Biochemist: Which surface of the DUF6265 domain-containing protein from Gemmatimonadota does our nanobody cover? These are the two chains, each numbered sequentially from its first residue rather than by an antibody scheme.
Target sequence: MRHGTSLSIAFAMVVLGAAATPRLADSPPDSPIAKLGWLAGCWERTAGNRIVEEQWTRPRGRTMLGMSRTVVGDSTITYETMRIYERGTSLVYAAAPSGQAPAEFVAEAPTDTLAVFSNLAHDFPQRVIYRKGRADSLFARVEGISRGVLRGSDFRMARVACVG
Starting nanobody: QVQLVESGGGLVQPGGRLRLSCAASGFYFDFYLMQWYRQSPGTERELVAAIFIDTGETDYGDSVKGRFTISRDNAKTTVYLEMNSLKPEDTATYYCSAKFFLRTYWGRGTQVTVSS

Here is the predicted structure of the unmutated complex.
Amino acid sequence: MRHGTSLSIAFAMVVLGAAATPRLADSPPDSPIAKLGWLAGCWERTAGNRIVEEQWTRPRGRTMLGMSRTVVGDSTITYETMRIYERGTSLVYAAAPSGQAPAEFVAEAPTDTLAVFSNLAHDFPQRVIYRKGRADSLFARVEGISRGVLRGSDFRMARVACVG
Amino acid sequence: QVQLVESGGGLVQPGGRLRLSCAASGFYFDFYLMQWYRQSPGTERELVAAIFIDTGETDYGDSVKGRFTISRDNAKTTVYLEMNSLKPEDTATYYCSAKFFLRTYWGRGTQVTVSS
């Protein structure tokens, strides 16, 4: 999904028959969420009889909807819903874990491989990070300053087919 | 349902020792961070010790450094707090907490009383 706006420097206004002025690199005012297409899809991590899964819709309407759940054997034991949406030129990650207060984290400049969402007022974590990995993998990370030291944990998942 | 169950509290004399246990049930040992907190009546809850499960890295509150040790047993899905050289100031309800991504789970607590 590409929302193109061209940044054009048009100072040579010989409109017909003249070469257009060289465009600076098109820096489209594409919605920031369009850069997160790589996060869309279905992701899993398996350990024994435990499956952790995460799913994200593709960017549409300046929003991505997500869910995560943990399944043990035949039972879903925990889940949460999430969304990423635009607020001005920033992105907001909003998580609503079942039975717990929602939390919001803000990103300034996602790339085509990395999104860093921060909330410095949160005790721990203060950052939620998604990074595109090799071989269709996804790294999710939580981190924060704990007693003056940056600490965190990584959650590695693989892309899987979405069947529903 | 995820549950954290603390045990090992009790009454002990100054200079004594206790070992607290926090057993996780209903949820496999996927927590990335487990912590001990304590709270005395009329005070704010304070962090006592923390352990990052995947690396084994630990951290301690200043008032317990050198006296308390946090450790884990992944086979038993249990975290321990070894408490040595106990002082009356250590009297509190001790709570286990665990984090998985953005969720935080709390136990109901176990009472430790250090009585002179």
């Amino acid at each position: 999904m590409r929302h193109g706006t061209s940044l054009s420097i048009a100072f040579a206004m010989v409109v017909l028959g003249a070469a257009a002025t060289p465009r600076l690199a098109d820096s489209p005012p594409d919605s920031p969420i369009a850069k997160l297409g790589w996060l869309a899809g279905c992701w899993e991590r398996t350990a024994g009889n435990r499956i952790v899964e995460e799913q994200w819709t593709r960017p549409r309407g300046r929003t991505m909807l997500g869910m995560s759940r943990t399944v043990v054997g035949d039972s879903t034991i925990t889940y949460e819903t999430m969304r990423i949406y635009e607020r001005g030129t920033s992105l907001v990650y909003a998580a609503a874990p079942s039975g717990q207060a929602p939390a919001e984290f803000v990103a300034e400049a996602p790339t085509d491989t990395l999104a860093v969402f921060s909330n410095l007022a949160h005790d721990f974590p203060q950052r939620v990070i998604y990074r595109k990995g090799r071989a269709d993998s996804l790294f999710a990370r939580v981190e924060g300053i704990s007693r003056g030291v940056l600490r965190g944990s990584d959650f590695r998942m693989a892309r899987v087919a979405c069947v529903g | 349902q995820v549950q954290l169950v603390e045990s090992g509290g009790g009454l002990v004399q100054p200079g004594g020792r206790l070992r607290l246990s926090c057993a996780a049930s209903g949820f496999y040992f996927d927590f990335y961070l487990m912590q001990w907190y304590r709270q005395s009546p009329g005070t704010e809850r304070e962090l006592v010790a923390a352990i990052f499960i995947d690396t084994g890295e630990t951290d301690y509150g200043d008032s317990v450094k050198g006296r308390f040790t946090i450790s884990r047993d992944n086979a038993k899905t249990t975290v321990y707090l070894e408490m040595n050289s106990l002082k009356p100031e250590d009297t509190a309800t001790y709570y286990c907490s665990a984090k998985f991504f953005l969720r935080t789970y709390w136990g109901r607590g176990t009472q430790v009383t250090v009585s002179s």

Structural biologist: It covers one face of the target's strands, plus neighboring loops. Val52, Ile77, Tyr93, Phe105, Val128, Val142 and Phe155 give that face a greasy character, and the loops add Phe124 and Pro125. Around them sit the basic residues Arg45, Arg50, Arg147 and Arg151, with a few acids such as Glu80 and Asp123. So the surface offers grease for nonpolar side chains and positive charge for acidic ones. Both the structures and the verdicts we discuss are computed; no laboratory measurement stands behind any of them. The starting model also gives no dependable placement of the nanobody on the target.

Biochemist: Start with CDR1 of the binder. Would ordering Leu33→Ile give me a better binder than I have now?

Structural biologist: No, a worse binder is predicted, so the starting design remains the best design so far. Neither version has a trustworthy pose, so no contact can be compared. Both side chains are nonpolar and equal in size, differing only in where they branch. The models don't explain the drop.

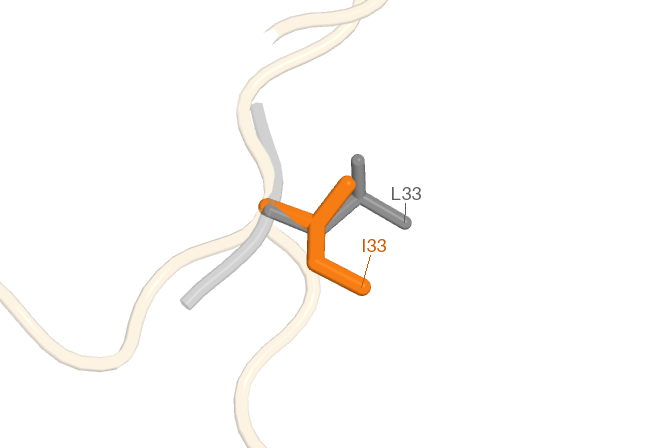
Close-up of Leu33→Ile with the old binder laid onto the new pose, the old side chain gray and the new one orange; no target residue, which would be blue, is close enough to be drawn. Here and below, any dashes link polar atoms that lie close in one sampled model; a bond that most other predictions lack is treated as absent in the text.

Biochemist: Next, two mutations together: Tyr32→Arg in CDR1 and Phe101→Leu in CDR3. Is the interaction with the target likely to be reinforced?

Structural biologist: No, it is likely undermined, according to the predictions, and the pair is dropped. The pose is again unreliable before and after. Together the mutations remove two aromatic rings and add a positive charge, which may suit a surface with several arginines poorly. That is an inference, and the trial cannot say which mutation matters more.

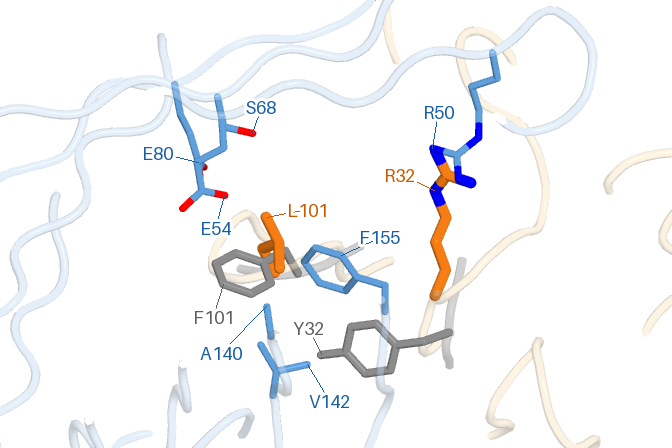
Close-up of Phe101→Leu and Tyr32→Arg, with target residues Arg50, Glu54, Ser68, Glu80, Ala140, Val142 and Phe155.

Biochemist: In CDR2, where does the variant with Asp54→Gly and Glu57→Ser stand relative to the best design so far in terms of binding the target?

Structural biologist: Behind it, by prediction, so the starting design still leads. There is no reliable pose to read on either side. The two mutations strip two negative charges from a loop that could face basic residues, a plausible reason for the loss. Since they are made together, neither can be blamed alone.

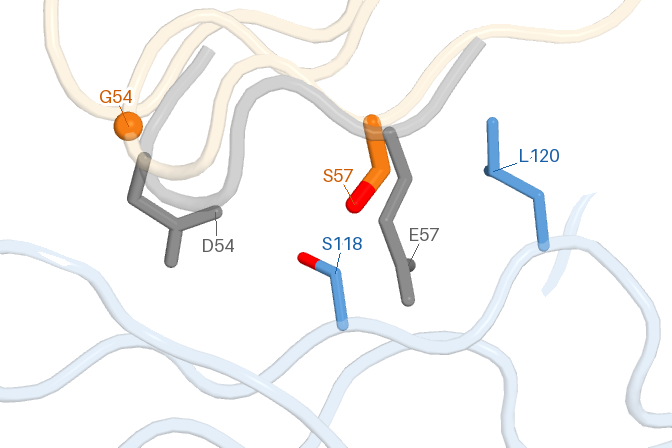
Close-up of Glu57→Ser and Asp54→Gly, the old binder laid onto the new pose, with target residues Ser118 and Leu120.

Biochemist: Would ordering Asp59→Arg in CDR2 together with Tyr105→Leu in CDR3 give me a better binder than I have now?

Structural biologist: No, the models expect a worse binder, and neither mutation is kept. Contacts cannot be assigned with confidence in either version. One change reverses a charge; the other replaces a polar aromatic with a plain aliphatic. An added arginine may be repelled by the target's own arginines, but the trial does not separate that from the loss of the tyrosine.

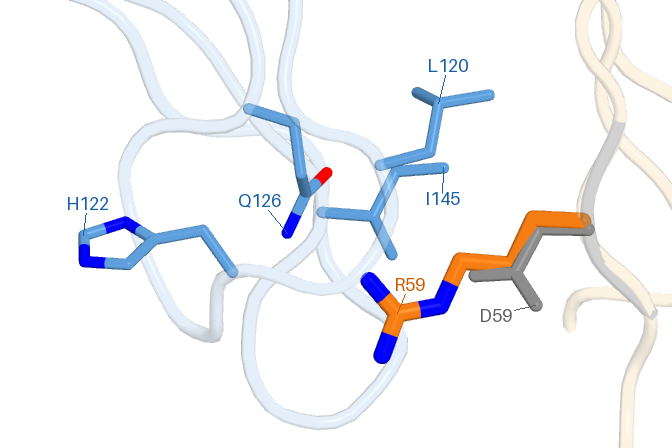
Close-up of Asp59→Arg, the old binder laid onto the new pose, with target residues Leu120, His122, Gln126 and Ile145.

Biochemist: Take Leu102, in CDR3. Is the interaction likely to be reinforced by Leu102→Tyr?

Structural biologist: No, it is likely undermined, the predictions say, and leucine stays. The pose remains uncertain with either residue, so no contact is clearly won or lost. Tyrosine is bulkier and carries a polar hydroxyl, and one or both may fit poorly where leucine sits. That is only a guess from size and polarity.

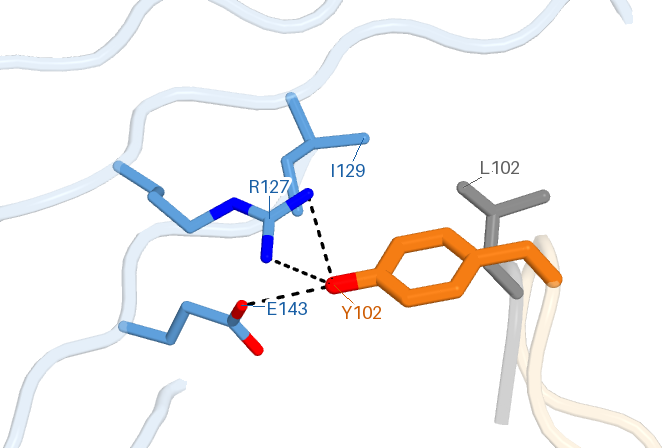
Close-up of Leu102→Tyr, the old binder laid onto the new pose, with target residues Arg127, Ile129 and Glu143.

Biochemist: Where does the Asp30→Glu variant, a CDR1 change, stand relative to the best design so far?

Structural biologist: Behind it, in the computed ranking, so Asp30 stays. The charge is the same, and glutamate is merely one carbon longer. With no dependable pose for either version, the contacts leave the result unexplained. It does show that keeping the charge is not always enough to keep the predicted binding.

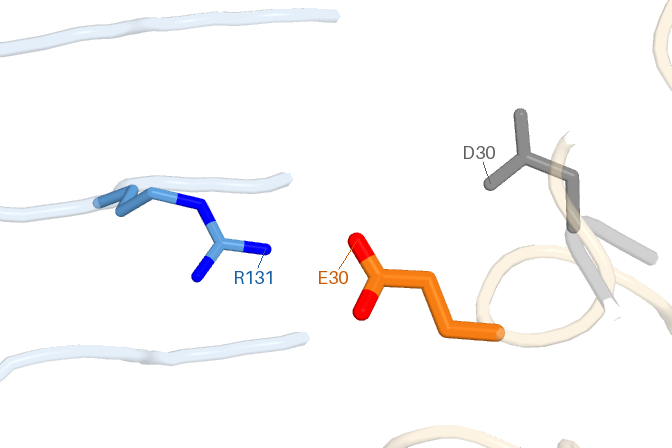
Close-up of Asp30→Glu, the old binder laid onto the new pose, with target residue Arg131.

Biochemist: Back to CDR2. Would ordering Thr58→Ile give me a better binder than I have now?

Structural biologist: Yes, a better binder is predicted, and Ile58 is carried forward. Thr58 has no reliable contact to compare with, while Ile58 makes only a marginal one with target Arg151. Isoleucine is larger and more nonpolar than threonine, but so slight a contact hardly accounts for the gain. The cause stays open.

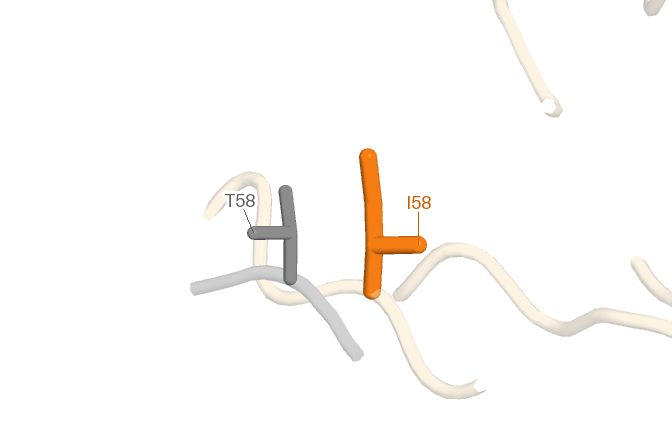
Close-up of Thr58→Ile, with no target residue close enough to be drawn.

Biochemist: With Ile58 in place, is the interaction likely to be reinforced by Asp54→Asn, also in CDR2?

Structural biologist: Yes, likely reinforced, again as a prediction, and Asn54 joins the best design so far. Asp54 only grazes target Ser153, whereas Asn54 forms a hydrogen bond with it. Asparagine is close to aspartate in size but neutral, and a neutral polar group may simply suit this serine better.

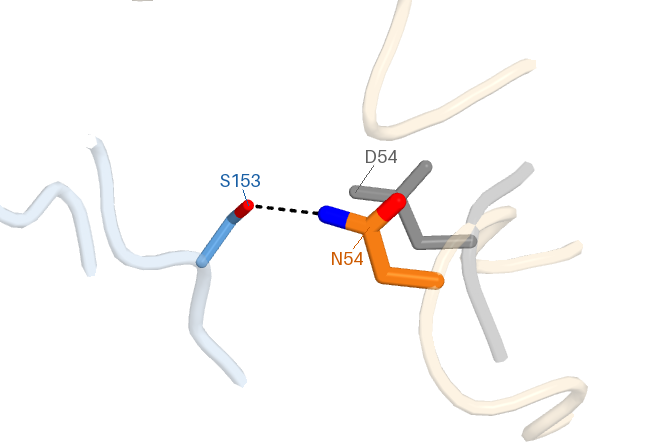
Close-up of Asp54→Asn, with target residue Ser153.

Biochemist: Now a pair in different loops: Phe29→Asp in CDR1 and Arg103→Ala in CDR3. Where does this variant stand relative to the best design so far?

Structural biologist: Ahead of it, by prediction, and both mutations are carried forward. Phe29 has no lasting contact with the target, and Asp29 lightly touches target Arg50. Nearby, the binder's Asp30 gains a salt bridge with target Arg45. In CDR3, Arg103 lies against target Thr78 and Pro97, and Ala103 keeps only Pro97. More negative charge near two arginines could help, but this trial alone cannot divide the credit.

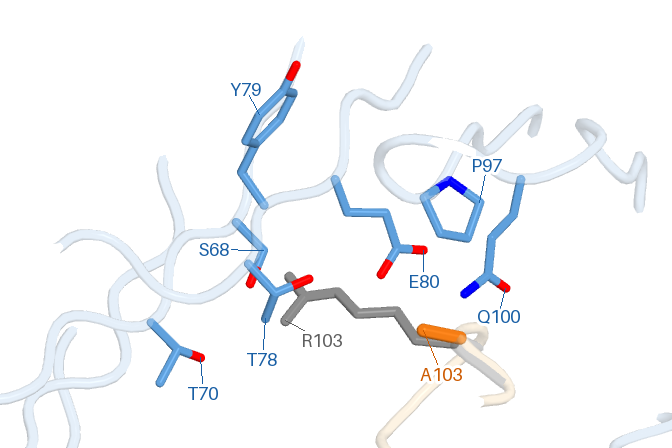
Close-up of Arg103→Ala, with target residues Ser68, Thr70, Thr78, Tyr79, Glu80, Pro97 and Gln100.

Biochemist: Phe31, in CDR1, has no steady contact with the target. Would ordering Phe31→Gly give me a better binder than I have now?

Structural biologist: No, a far worse binder is predicted, so Phe31 stays. Gly31 itself brushes target Ser153 and Phe155. Other gains appear too, including a salt bridge between the binder's Lys99 and target Asp123. But the neighboring Tyr32 loses its contacts with target Phe124, Val142 and Ser153. Glycine has no side chain and is flexible, so it may loosen the loop that holds Tyr32 in place. A residue can matter without touching the target.

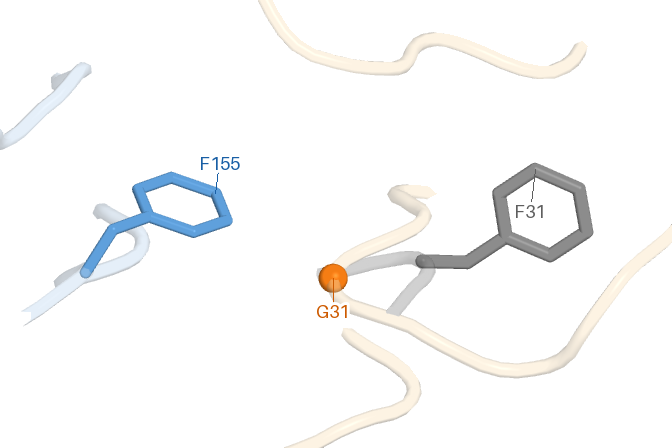
Close-up of Phe31→Gly, with target residue Phe155.

Biochemist: Then consider Tyr32 itself. Is the interaction likely to be reinforced by Tyr32→Ile?

Structural biologist: No, likely undermined, on the computed evidence, and Tyr32 is retained. The tyrosine rests against target Phe124, Val142, Ser153 and Phe155; the isoleucine keeps the first three but loses Phe155. Elsewhere, the binder's Asp30 loses its salt bridge with target Arg45, and Phe52 and Phe100 each drop a contact. Isoleucine is greasy but has no aromatic ring, which may be what this pocket of aromatic and nonpolar residues misses.

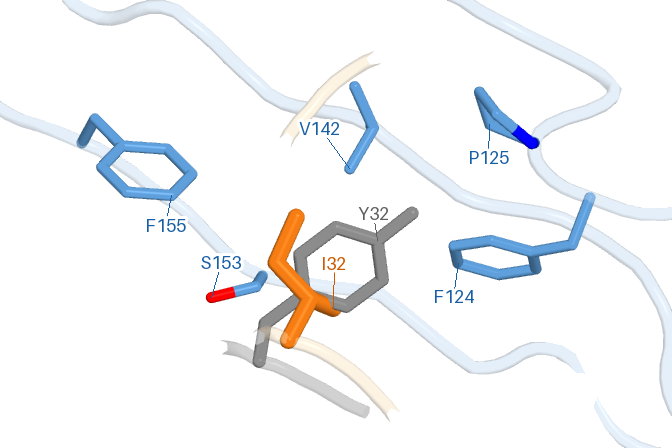
Close-up of Tyr32→Ile, with target residues Phe124, Pro125, Val142, Ser153 and Phe155.

Biochemist: Return to CDR3 for Leu102→Val. Where does that variant stand relative to the best design so far?

Structural biologist: Level with it, as far as the predictions can tell, so the leucine is kept. Leu102 nestles among target Tyr93, Phe105, Pro125 and Val128. Val102 holds on to Phe105 and Pro125, gives up the other two and picks up Pro97. Valine is smaller but just as nonpolar, which probably lets it share the same greasy patch.

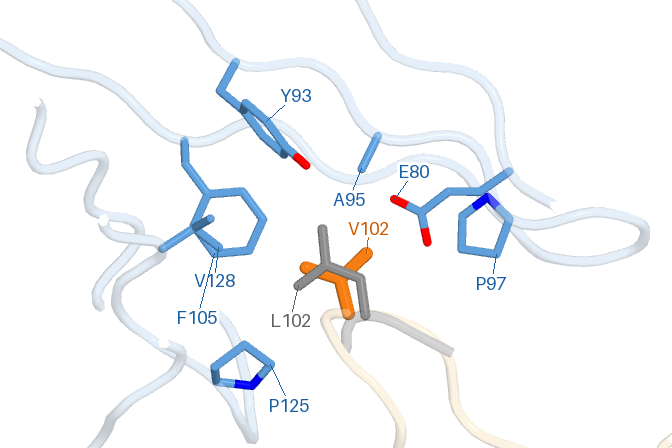
Close-up of Leu102→Val, with target residues Glu80, Tyr93, Ala95, Pro97, Phe105, Pro125 and Val128.

Biochemist: What about putting the arginine back, with Asp29 left in place? Would ordering Ala103→Arg give me a better binder than I have now?

Structural biologist: No, a worse binder is predicted, and Ala103 remains. Both residues lie against target Pro97, so the local contact survives, but the binder's Asn54 loses its hydrogen bond with target Ser153. Perhaps a long, charged side chain is harder to accommodate here than a small one. This trial isolates position 103, so it supports alanine there. It does not show what Asp29 contributes by itself.

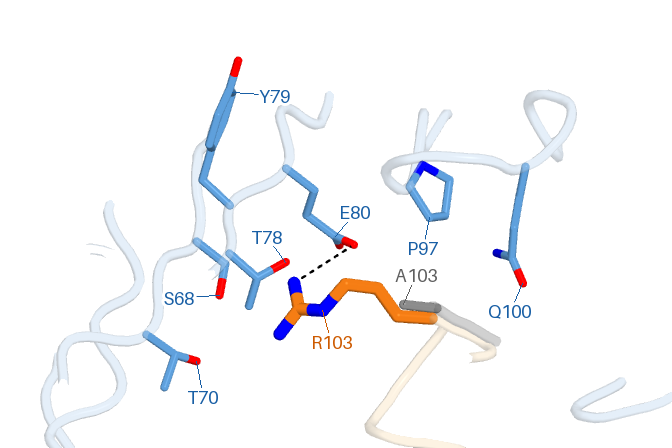
Close-up of Ala103→Arg, with target residues Ser68, Thr70, Thr78, Tyr79, Glu80, Pro97 and Gln100.

Biochemist: Phe100 is also in CDR3. Is the interaction likely to be reinforced by Phe100→Tyr?

Structural biologist: No, it is likely left as is, by prediction, and phenylalanine stays. Phe100 sits against target Val52 and Phe155. Tyr100 trades them for target Thr70 and Thr78, with a hydrogen bond to Thr70. The binder's Asp30 loses its salt bridge with target Arg45, while the backbone of Leu102 gains a hydrogen bond to target Glu80. The added hydroxyl finds a polar partner, but gains and losses seem to cancel.

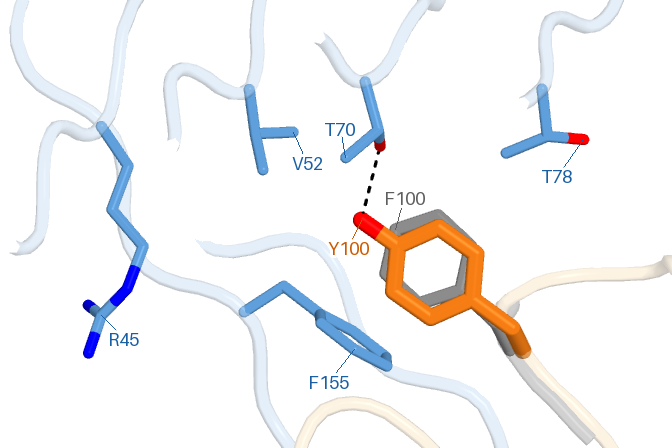
Close-up of Phe100→Tyr, with target residues Arg45, Val52, Thr70, Thr78 and Phe155.

Biochemist: A harsher test of the same position is Phe100→Ser. Where does it stand relative to the best design so far?

Structural biologist: Level with it, in the models, so nothing changes. Ser100 has no lasting contact with the target, so the packing against Val52 and Phe155 disappears. The binder's Asp30 also loses its salt bridge with target Arg50, though it now rests against target Ala47. A small polar residue doing as well as a large aromatic suggests that the side chain at 100 carries little of the predicted binding.

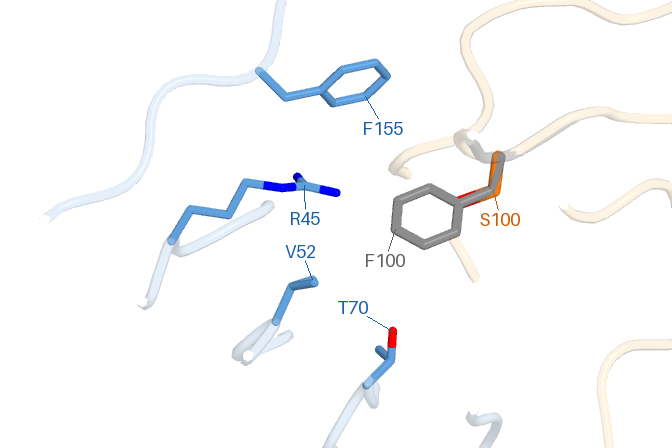
Close-up of Phe100→Ser, with target residues Arg45, Val52, Thr70 and Phe155.

Biochemist: In CDR2, would ordering Asp59→Tyr give me a better binder than I have now?

Structural biologist: No, a far worse binder is predicted, and Asp59 stays. The aspartate hydrogen-bonds with target Ser146, touches target Arg147 and forms a salt bridge with target Arg151. Tyr59 keeps only the contact with Arg147. The binder's Asp62 also loses its salt bridge with Arg147. Tyrosine has no negative charge to offer these arginines, which is the likeliest reason for so large a drop.

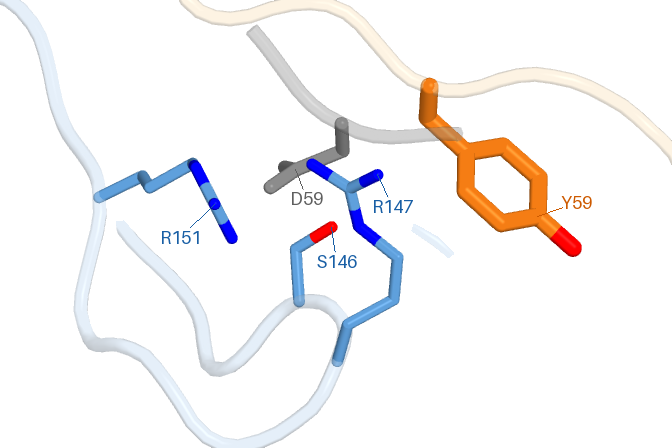
Close-up of Asp59→Tyr, with target residues Ser146, Arg147 and Arg151.

Biochemist: One more shape at position 102: is the interaction likely to be reinforced by Leu102→Ile?

Structural biologist: No, it is likely left as is, the predictions suggest, and leucine is retained. Ile102 keeps target Phe105 and Pro125, and exchanges Tyr93 and Val128 for Ala95 and Pro97. It is as nonpolar as leucine and the same size, so an even trade on a greasy surface is reasonable.

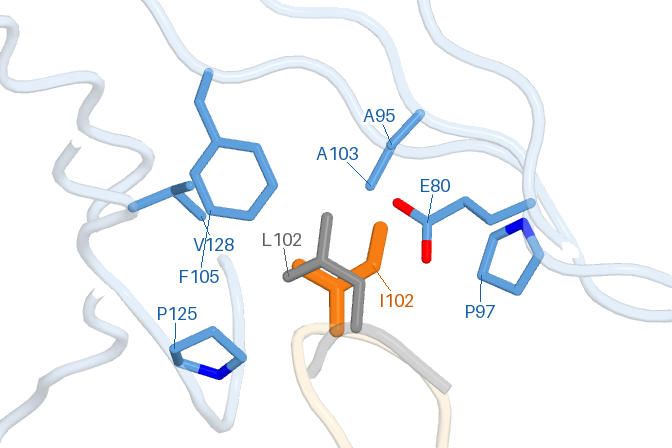
Close-up of Leu102→Ile, with target residues Glu80, Ala95, Pro97, Ala103, Phe105, Pro125 and Val128.

Biochemist: Finally for CDR1, take Phe31→Gly together with Tyr32→Phe. Where does that variant stand relative to the best design so far?

Structural biologist: Behind it, by prediction, so neither mutation is adopted. The backbone of Gly31 gains a hydrogen bond to target Ser153, and Asp29 gains a salt bridge with target Arg45. Against that, Phe32 holds no steady contact where Tyr32 has four. Asp30 loses its salt bridge with target Arg50, and Asn54 its hydrogen bond with Ser153. Glycine may again be loosening the loop, but the pairing hides what Tyr32→Phe would do alone.

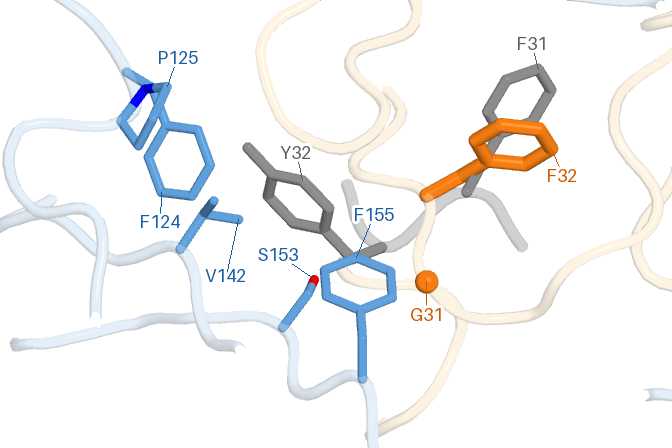
Close-up of Tyr32→Phe and Phe31→Gly, with target residues Phe124, Pro125, Val142, Ser153 and Phe155.

Biochemist: Which design leads at the end, and how far has it come?

Structural biologist: The leader carries Thr58→Ile, Asp54→Asn, Phe29→Asp and Arg103→Ala. It is predicted to be far better than the starting design, though its modelled interface earns only moderate confidence, and whether it really binds is unknown.
Final nanobody: QVQLVESGGGLVQPGGRLRLSCAASGFYDDFYLMQWYRQSPGTERELVAAIFINTGEIDYGDSVKGRFTISRDNAKTTVYLEMNSLKPEDTATYYCSAKFFLATYWGRGTQVTVSS

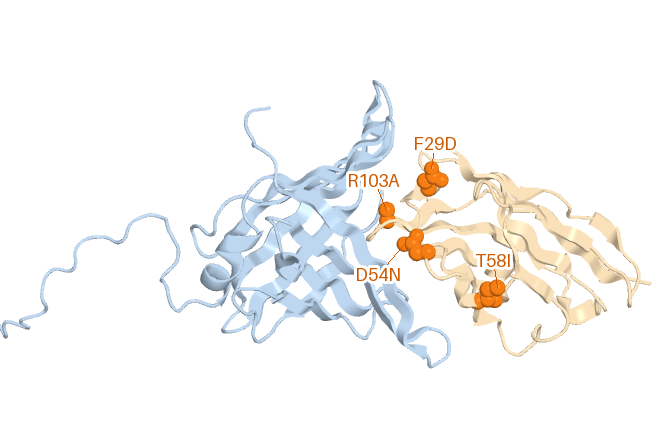
The whole final complex, with the target pale blue, the binder pale orange and the side chains that differ from the start shown as orange spheres.

Biochemist: So what does this target want from a binder?

Structural biologist: The predictions favor acidic side chains facing the target's arginines. Asp59 is the clearest case: it pairs with Arg151, and tyrosine there is far worse. Arginine at 59 also loses, though only alongside Tyr105→Leu. Asp30 reaches Arg45 and Arg50, and even glutamate ranks below it, for reasons the models don't show.

In CDR1, they favor tyrosine at 32, set among Phe124, Val142, Ser153 and Phe155. Isoleucine is worse there; arginine and phenylalanine also lose, but only in combinations. Phe31 is worth keeping, apparently as support for its neighbor, and glycine is best avoided there.

In CDR3, position 102 wants a nonpolar aliphatic: leucine, isoleucine and valine rank alike, while tyrosine falls behind. Position 103 favors small alanine over arginine. Position 100 tolerates phenylalanine, tyrosine or serine, which makes it a place to adjust other properties.

In CDR2, neutral asparagine at 54 suits Ser153 better than aspartate does, and isoleucine is preferred to threonine at 58 without a clear reason. Asp29 arrives with a winning pair, so its own value is unproven. The broader lesson is to match charge to the arginines and grease to the strands, and to remember that a visible contact is not always an important one.